# Substitutions in an antibody Fv designed against a Shewanella KfrA-domain protein

The target was the KfrA N-terminal DNA-binding domain-containing protein from Shewanella.

Target sequence: MRPIDHVLAAAKGIALKGQKPNVALIKSRVGANVPMPVIVQGIREFNAMSEEEWRGIEDSQPQAISKDKSAGVSLEALSKQVNAMQEYISQLESRISQLETQANKSE

Starting Fv: VH: EVQLLESGGGLVQPGGSLRLSCAASGFSISDVVMSWVRQAPGKGLEWVSAINGETGSTYYADSVKGRFTISRDNSKNTLYLQMNSLRAEDTAVYYCAKQDGMLNAFDFWGQGTLVTVSS VL: DIQMTQSPSSLSASVGDRVTITCRASQSIDLNLNWYQQKPGKAPKLLIYAADELQSGVPSRFSGSGSGTDFTLTISSLQPEDFATYYCQQSDDGVSTFGQGTKVEIK

Backbone model:
């Protein structure tokens, strides 16, 4: 599951309660492991959706919302965050390659 | 560049009225929440009123409810505060502030306009 | 109907000191806490949003922490330009509340 999908699911939960997603609300739900650029992009993508579109977002993030009572960041938590960022970068590279291919096919 | 420019402040007697204006540029007031925030001499910041530019919903502090009316003119990109039944405790610098929706914070402020309510 | 209480109301400090200002909300506001700096005769300036996110152009000696009801602004090494009044603030659906302010003065 892509890191941005956790942001989109959190944004849906916020909107179902009648609130508008913002950095503070998303961050409190997805935790410190999601990089700020992913949070910002997820909020932007969510806000571009119609109500029908965002109501269709899949709710699936069993570990991302865990309220860990630990105050510090462990080496294990940091390693997981680095791996998630690396996977997200790979996904973005693939999307960029697809968009570049589509642009070359247009006309 | 975002700019907010307040005007309409001045000296008024208790019970009088004033209308403040805030001319906005660099963004559309219909896209954001706009607020009035005041500061009495030597005192802290007090939120007064807000309008949601997208929905038109208005909000007021209890201290001004029923006496003050927030409004806007989208074609002039201008925010207004109509202040009626003014009291000595309304004496303050009045700031216009833009609330960024993603930050949920006042990221831009005007320079303020002084309202003095005195006999 | 959320009240914000800052502590202390004022403090005196020297250049180079570490300064800590606290803010307490009357009920949980998650991470929806902002910090502003105001110099005499000037409008407030946003320093920190979402409890700990530094606004663009703000020096890294400023940091924020906390969640729920208890929040802290820290200046790690006070500079001459940091003598000002600091306010915490929260917003909920258009309604905002400020703390009473903390004045930081030259010792």
């Amino acid at each position: 599951m892509r890191p941005i999908d956790h942001v989109l699911a959190a944004a849906k939960g916020i909107a179902l309660k009648g609130q508008k997603p913002n950095v503070a609300l998303i961050k409190s739900r997805v935790g410190a492991n999601v990089p700020m650029p992913v949070i910002v992009q997820g909020i932007r993508e969510f806000n571009a959706m119609s109500e029908e579109e965002w109501r269709g977002i899949e709710d699936s993030q069993p570990q991302a919302i865990s309220k860990d009572k630990s105050a510090g960041v462990s080496l294990e938590a940091l390693s997981k965050q680095v791996n998630a960022m690396q996977e997200y970068i790979s996904q973005l590279e693939s999307r960029i390659s697809q968009l570049e291919t589509q642009a070359n096919k247009s006309e | 560049e975002v700019q907010l420019l307040e005007s309409g402040g001045g000296l008024v007697q208790p019970g009088g009225s004033l209308r403040l204006s805030c001319a906005a540029s660099g963004f559309s007031i219909s896209d954001v929440v706009m607020s009035w925030v005041r500061q009495a001499p030597g005192k802290g910041l007090e939120w007064v009123s807000a309008i949601n530019g997208e929905t038109g919903s208005t909000y007021y502090a209890d201290s001004v409810k029923g006496r003050f009316t927030i409004s806007r003119d989208n074609s002039k990109n201008t925010l207004y505060l109509q202040m009626n039944s003014l009291r000595a405790e309304d004496t303050a610098v009045y700031y216009c502030a833009k609330q960024d929706g993603m930050l949920n914070a006042f990221d831009f402020w005007g320079q303020g306009t002084l309202v003095t309510v005195s006999s | 109907d959320i009240q914000m209480t800052q502590s202390p109301s004022s403090l005196s400090a020297s250049v180079g000191d570490r300064v800590t200002i606290t803010c307490r909300a009357s009920q949980s506001i998650d991470l929806n806490l902002n910090w502003y700096q105001q110099k005499p005769g000037k409008a407030p300036k946003l320093l920190i949003y979402a409890a700990d996110e530094l606004q663009s152009g703000v020096p890294s000696r400023f940091s924020g922490s906390g969640s729920g009801t208890d929040f802290t602004l820290t200046i790690s090494s006070l500079q001459p330009e940091d003598f000002a009044t600091y306010y915490c603030q929260q917003s909920d659906d258009g309604v905002s509340t400020f703390g009473q302010g903390t004045k930081v003065e030259i010792k």

All structures and binding effects described here were computed rather than measured.

## L:D30M/L:E53D

The predicted grip of the L:D30M/L:E53D variant on the target loosened relative to the starting baseline. (H: and L: mark the heavy and light chains, target residues are unprefixed, and each chain is numbered sequentially.) L:M30 rested against S28, which the aspartate had only grazed, and L:A50 gained a backbone hydrogen bond to K27. The shorter L:D53 kept the K27 salt bridge but no longer reached M36, a loss that may have outweighed those gains.

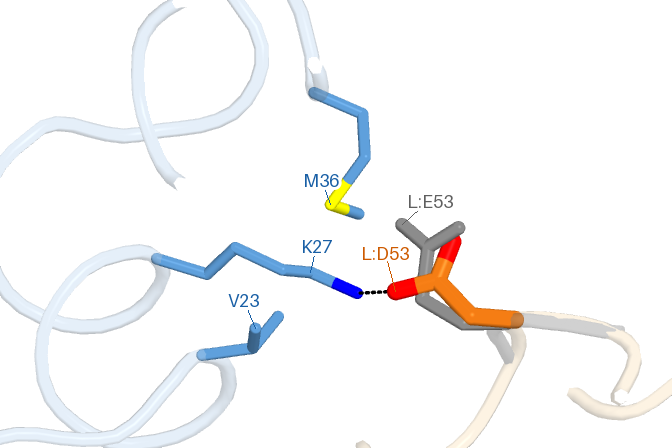
L:E53D beside V23, K27 and M36, with the old side chain gray, the new one orange and target residues blue. Throughout, dashed lines are the polar contacts of just the one model drawn; some don't hold up in repeat predictions, and the text doesn't count them.

## L:L31I/L:N32H/L:A50G

Bearing L:L31I/L:N32H/L:A50G, the binder was predicted to bind much less strongly. All three original residues had touched A24, with L:L31 also against K27 and S28. The variant could not be placed reliably, so a disrupted fit around that small alanine was only a plausible explanation.

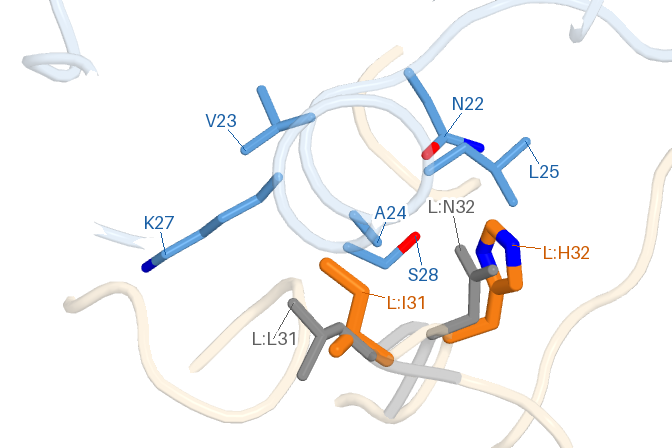
L:L31I/L:N32H overlaid on the baseline pose, near N22 through L25, K27 and S28.

## H:N104K/L:Y49V/L:E53Q

For H:N104K/L:Y49V/L:E53Q, computed binding was greatly diminished. In the baseline, H:N104 met N22, L:Y49 met V23, and L:E53 paired with K27. No dependable complex emerged, but adding a lysine and removing an acid probably suited this basic surface poorly.

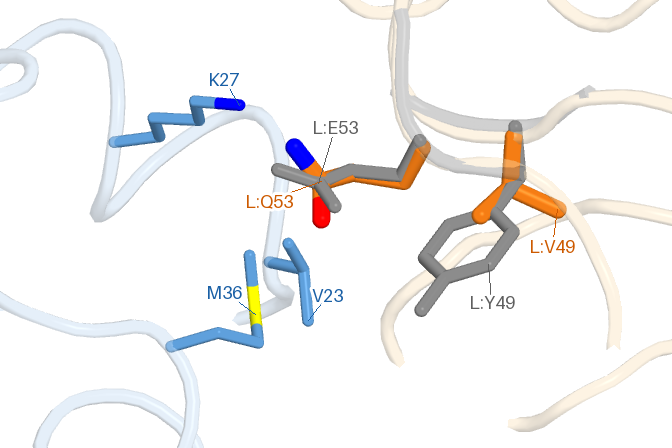
L:Y49V/L:E53Q overlaid on the baseline pose, near V23, K27 and M36.

## H:G101L/L:Y49R

H:G101L/L:Y49R hurt predicted binding badly. H:G101 had only brushed P21 and N22, while L:Y49 lay against V23. Arginine may have been a poor partner for that valine, although the variant's placement was too uncertain to tell.

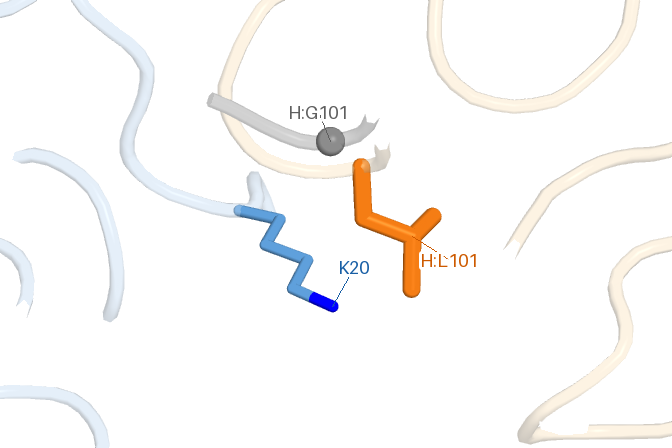
H:G101L overlaid on the baseline pose, near K20.

## H:G101E/L:D30E

The binder carrying H:G101E/L:D30E outperformed the baseline in predicted binding. Where glycine had offered no side chain, H:E101 lay along K20 and formed a salt bridge with it. L:E30, one methylene longer than aspartate, reached R29 for another bridge. Either pairing could have driven the gain, and both substitutions were carried forward.

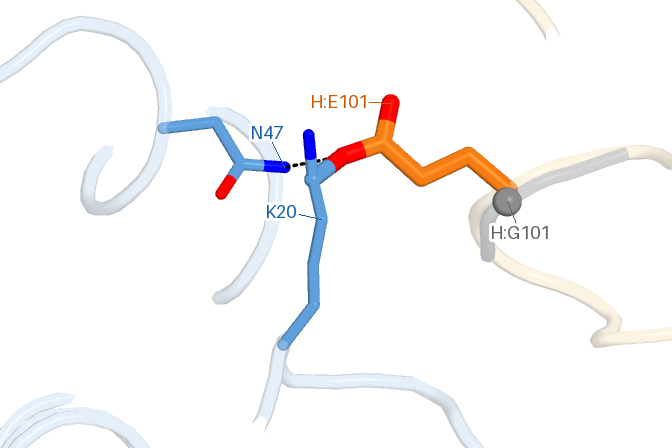
H:G101E near K20 and N47, with the previous binder overlaid on the new pose.

## L:Q27W/L:A50L/L:D52Y

With L:Q27W/L:A50L/L:D52Y, modelled target engagement fell far below the new baseline. L:Q27 had made no consistent contact, but L:A50 had sat against A24 and L:D52 had paired with K27. Crowding and the lost charge were likely causes, though there was no trustworthy pose to check.

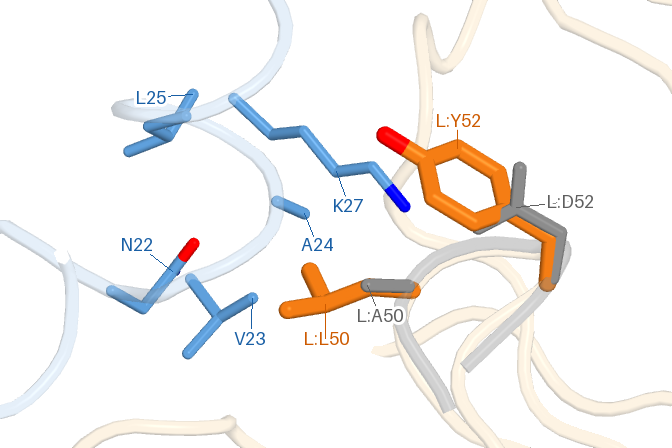
L:A50L/L:D52Y overlaid on the baseline pose, near N22 through L25 and K27.

## H:N104M/L:Q27T

The computed grip of the H:N104M/L:Q27T variant loosened. Methionine still touched N22, and L:T27, like the glutamine, found no steady partner. Elsewhere, H:E101 lost its packing against K20 and L:N32 its packing against A24, suggesting that the cost was indirect.

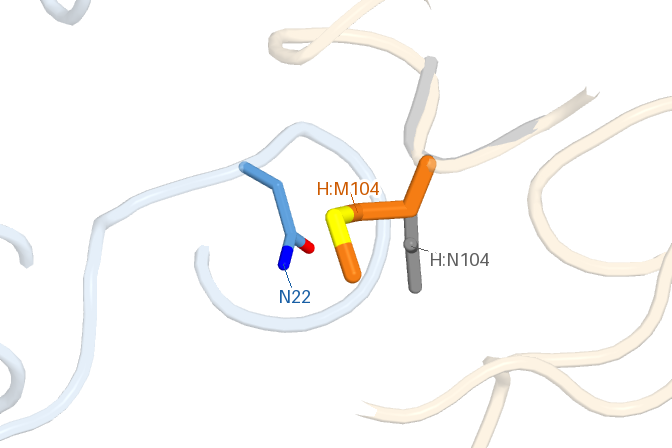
H:N104M near N22, with the previous binder overlaid on the new pose.

## H:Q99L/H:M102L/L:S91N

Bearing H:Q99L/H:M102L/L:S91N, the binder was predicted to bind more strongly. H:L102 kept methionine's main-chain hydrogen bond to V23 and its hydrophobic contacts with V23, V40 and I43. The other two positions made no consistent target contact before or after. The contacts therefore did not explain the gain, although leucine, being less flexible than methionine, may have cost less to immobilize. All three substitutions entered the baseline.

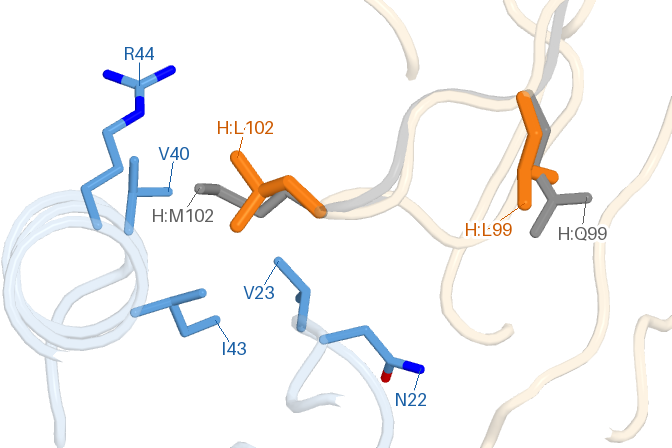
H:Q99L/H:M102L with N22, V23, V40, I43 and R44.

## H:L102D/L:E30F

For H:L102D/L:E30F, expected binding was sharply diminished. H:D102 retained the main-chain bond to V23 but gave up all of leucine's packing, as might be expected of a short, charged side chain at a nonpolar patch. L:F30 lost the R29 salt bridge and merely skimmed L25 and S28. Both losses probably mattered.

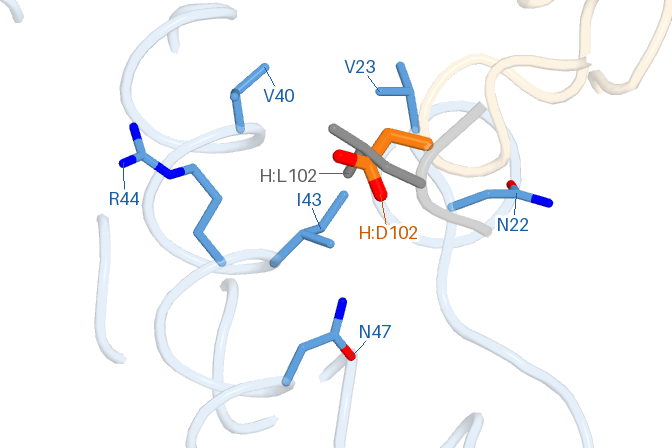
H:L102D with N22, V23, V40, I43, R44 and N47.

## H:E101P/H:L102Q/L:L31V

H:E101P/H:L102Q/L:L31V hurt computed binding severely. It removed the acid paired with K20, made the residue facing V23, V40 and I43 polar, and shortened the one against A24, K27 and S28. Proline might also have distorted CDR-H3, but no reliable structure was obtained.

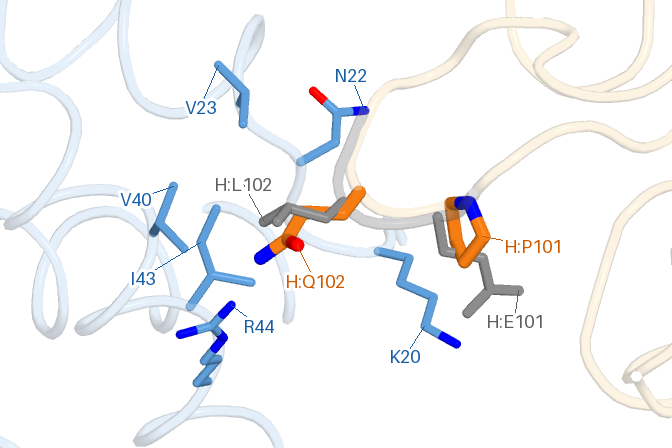
H:E101P/H:L102Q with K20, N22, V23, V40, I43 and R44.

## L:D52Q/L:E53R

The binder carrying L:D52Q/L:E53R underperformed the baseline in predicted binding by a wide margin. Both CDR-L2 acids had formed salt bridges with K27. Now L:Q52 scarcely reached that lysine, and L:R53, though still against M36, put a positive charge beside it. Exchanging attraction for repulsion was the likely cause.

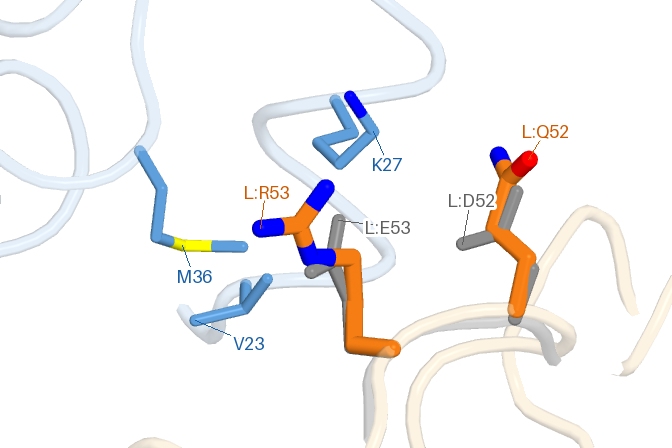
L:D52Q/L:E53R with V23, K27 and M36.

## H:L102E/L:L31I

With H:L102E/L:L31I, modelled engagement was reduced. H:E102 kept the main-chain bond but traded packing against V23, V40 and I43 for packing and a salt bridge with R44. L:I31 touched the same residues as leucine had. The new ion pair apparently did not repay the lost hydrophobic contact, though L:L31I could have contributed.

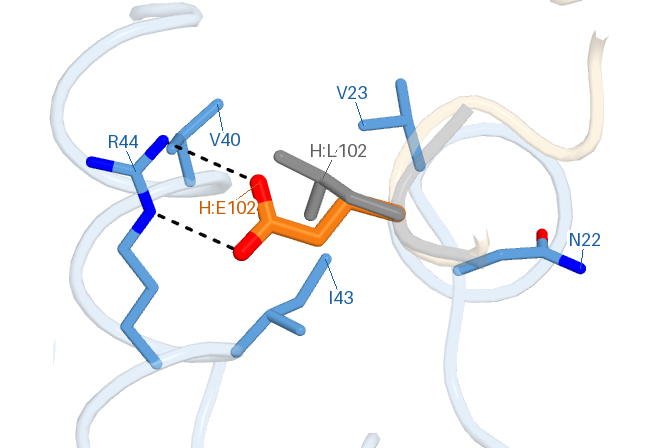
H:L102E with N22, V23, V40, I43 and R44.

## H:L102F/H:N104G/L:L31F

The predicted grip of the H:L102F/H:N104G/L:L31F variant loosened greatly. H:F102 kept the main-chain bond, V40 and I43, but its side chain met R44 instead of V23. H:G104 nearly let go of N22, and L:N32 lost A24. L:F31 kept leucine's partners, while L:E30 gained contact with S28 and L:A50 a backbone hydrogen bond to K27. Aromatic bulk or a more flexible CDR-H3 may have outweighed those additions.

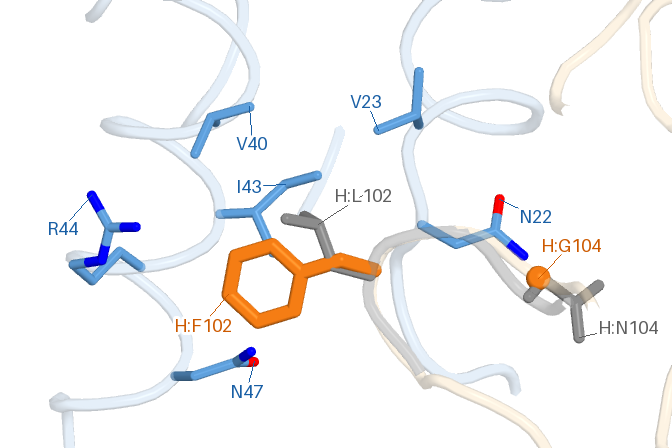
H:L102F/H:N104G with N22, V23, V40, I43, R44 and N47.

## L:Y49A/L:D52A

Bearing L:Y49A/L:D52A, the binder was expected to bind less strongly. Neither alanine made steady contact, so the framework tyrosine's packing against V23 and one K27 salt bridge disappeared together. Either could have accounted for the decline.

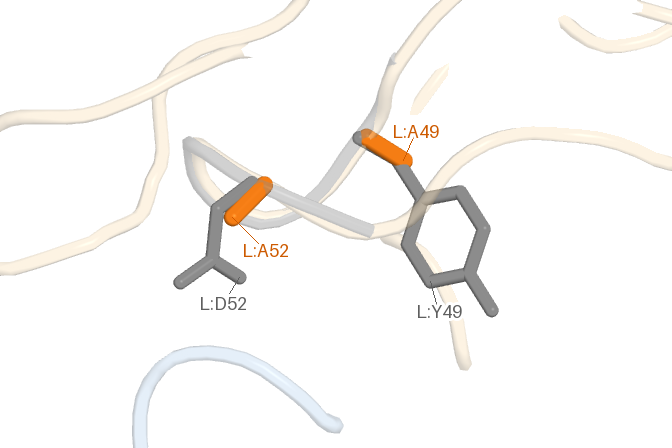
L:Y49A/L:D52A, with the previous binder overlaid on the new pose and no target residue near enough to draw.

## H:L102I/L:N32Q

For H:L102I/L:N32Q, predicted binding was enhanced. H:I102 kept the main-chain bond, V40 and I43, while exchanging side-chain contact with V23 for R44. The longer L:Q32 preserved the baseline's N22 hydrogen bond and A24 contact and also reached L25, while L:E30 gained a hydrogen bond to S28. These additions may have helped, though neither substitution was tested alone. Both were kept.

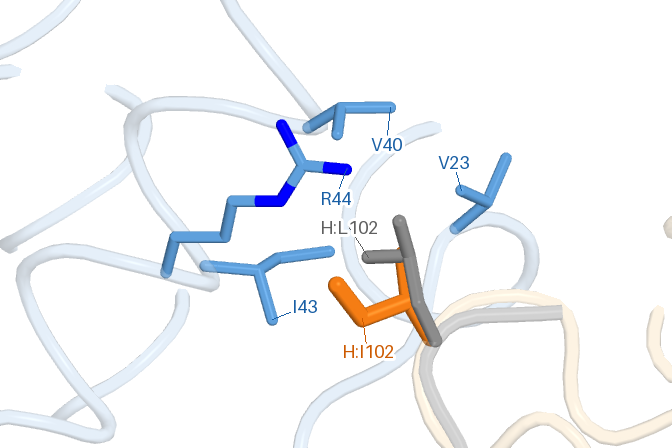
H:L102I with V23, V40, I43 and R44.

## The final design and what the predictions favored

The best design carried H:Q99L/H:G101E/H:M102I and L:D30E/L:N32Q/L:S91N. Its predicted binding was far better than that of the starting Fv, and its interface was modelled with confidence.

Final Fv: VH: EVQLLESGGGLVQPGGSLRLSCAASGFSISDVVMSWVRQAPGKGLEWVSAINGETGSTYYADSVKGRFTISRDNSKNTLYLQMNSLRAEDTAVYYCAKLDEILNAFDFWGQGTLVTVSS VL: DIQMTQSPSSLSASVGDRVTITCRASQSIELQLNWYQQKPGKAPKLLIYAADELQSGVPSRFSGSGSGTDFTLTISSLQPEDFATYYCQQNDDGVSTFGQGTKVEIK

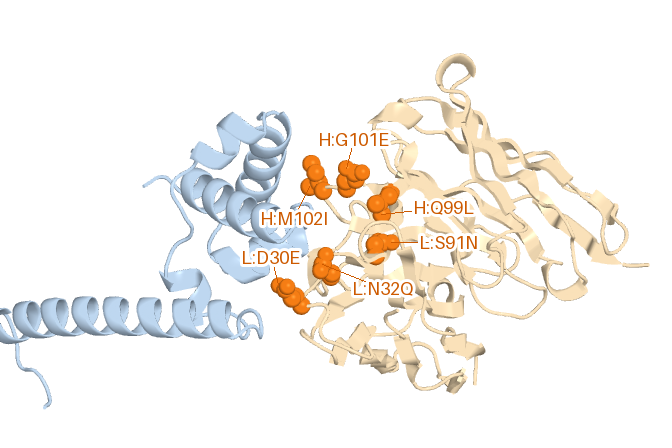
The final complex, with the target pale blue, the binder pale orange and side chains that differ from the start as orange spheres.

The predictions favored an aliphatic residue at H:102, leucine or isoleucine, resting against V40 and I43 with its backbone bonded to V23. Around it they favored acids facing the target's basic residues: H:E54 and H:E101 at K20, L:D52 and L:E53 at K27, and L:E30 at R29. Glutamate's extra reach appeared useful at L:30 and L:53. Polar amides at H:104 and L:32 met N22, L:Y49 covered V23, and L:L31 and the small L:A50 fitted around A24.

Disfavored variants removed or reversed the acids facing K20, K27 or R29, put charged, polar or aromatic residues at H:102, or replaced H:N104, L:L31, L:Y49 or L:A50. Because every variant combined substitutions, each of these positional preferences remained an inference.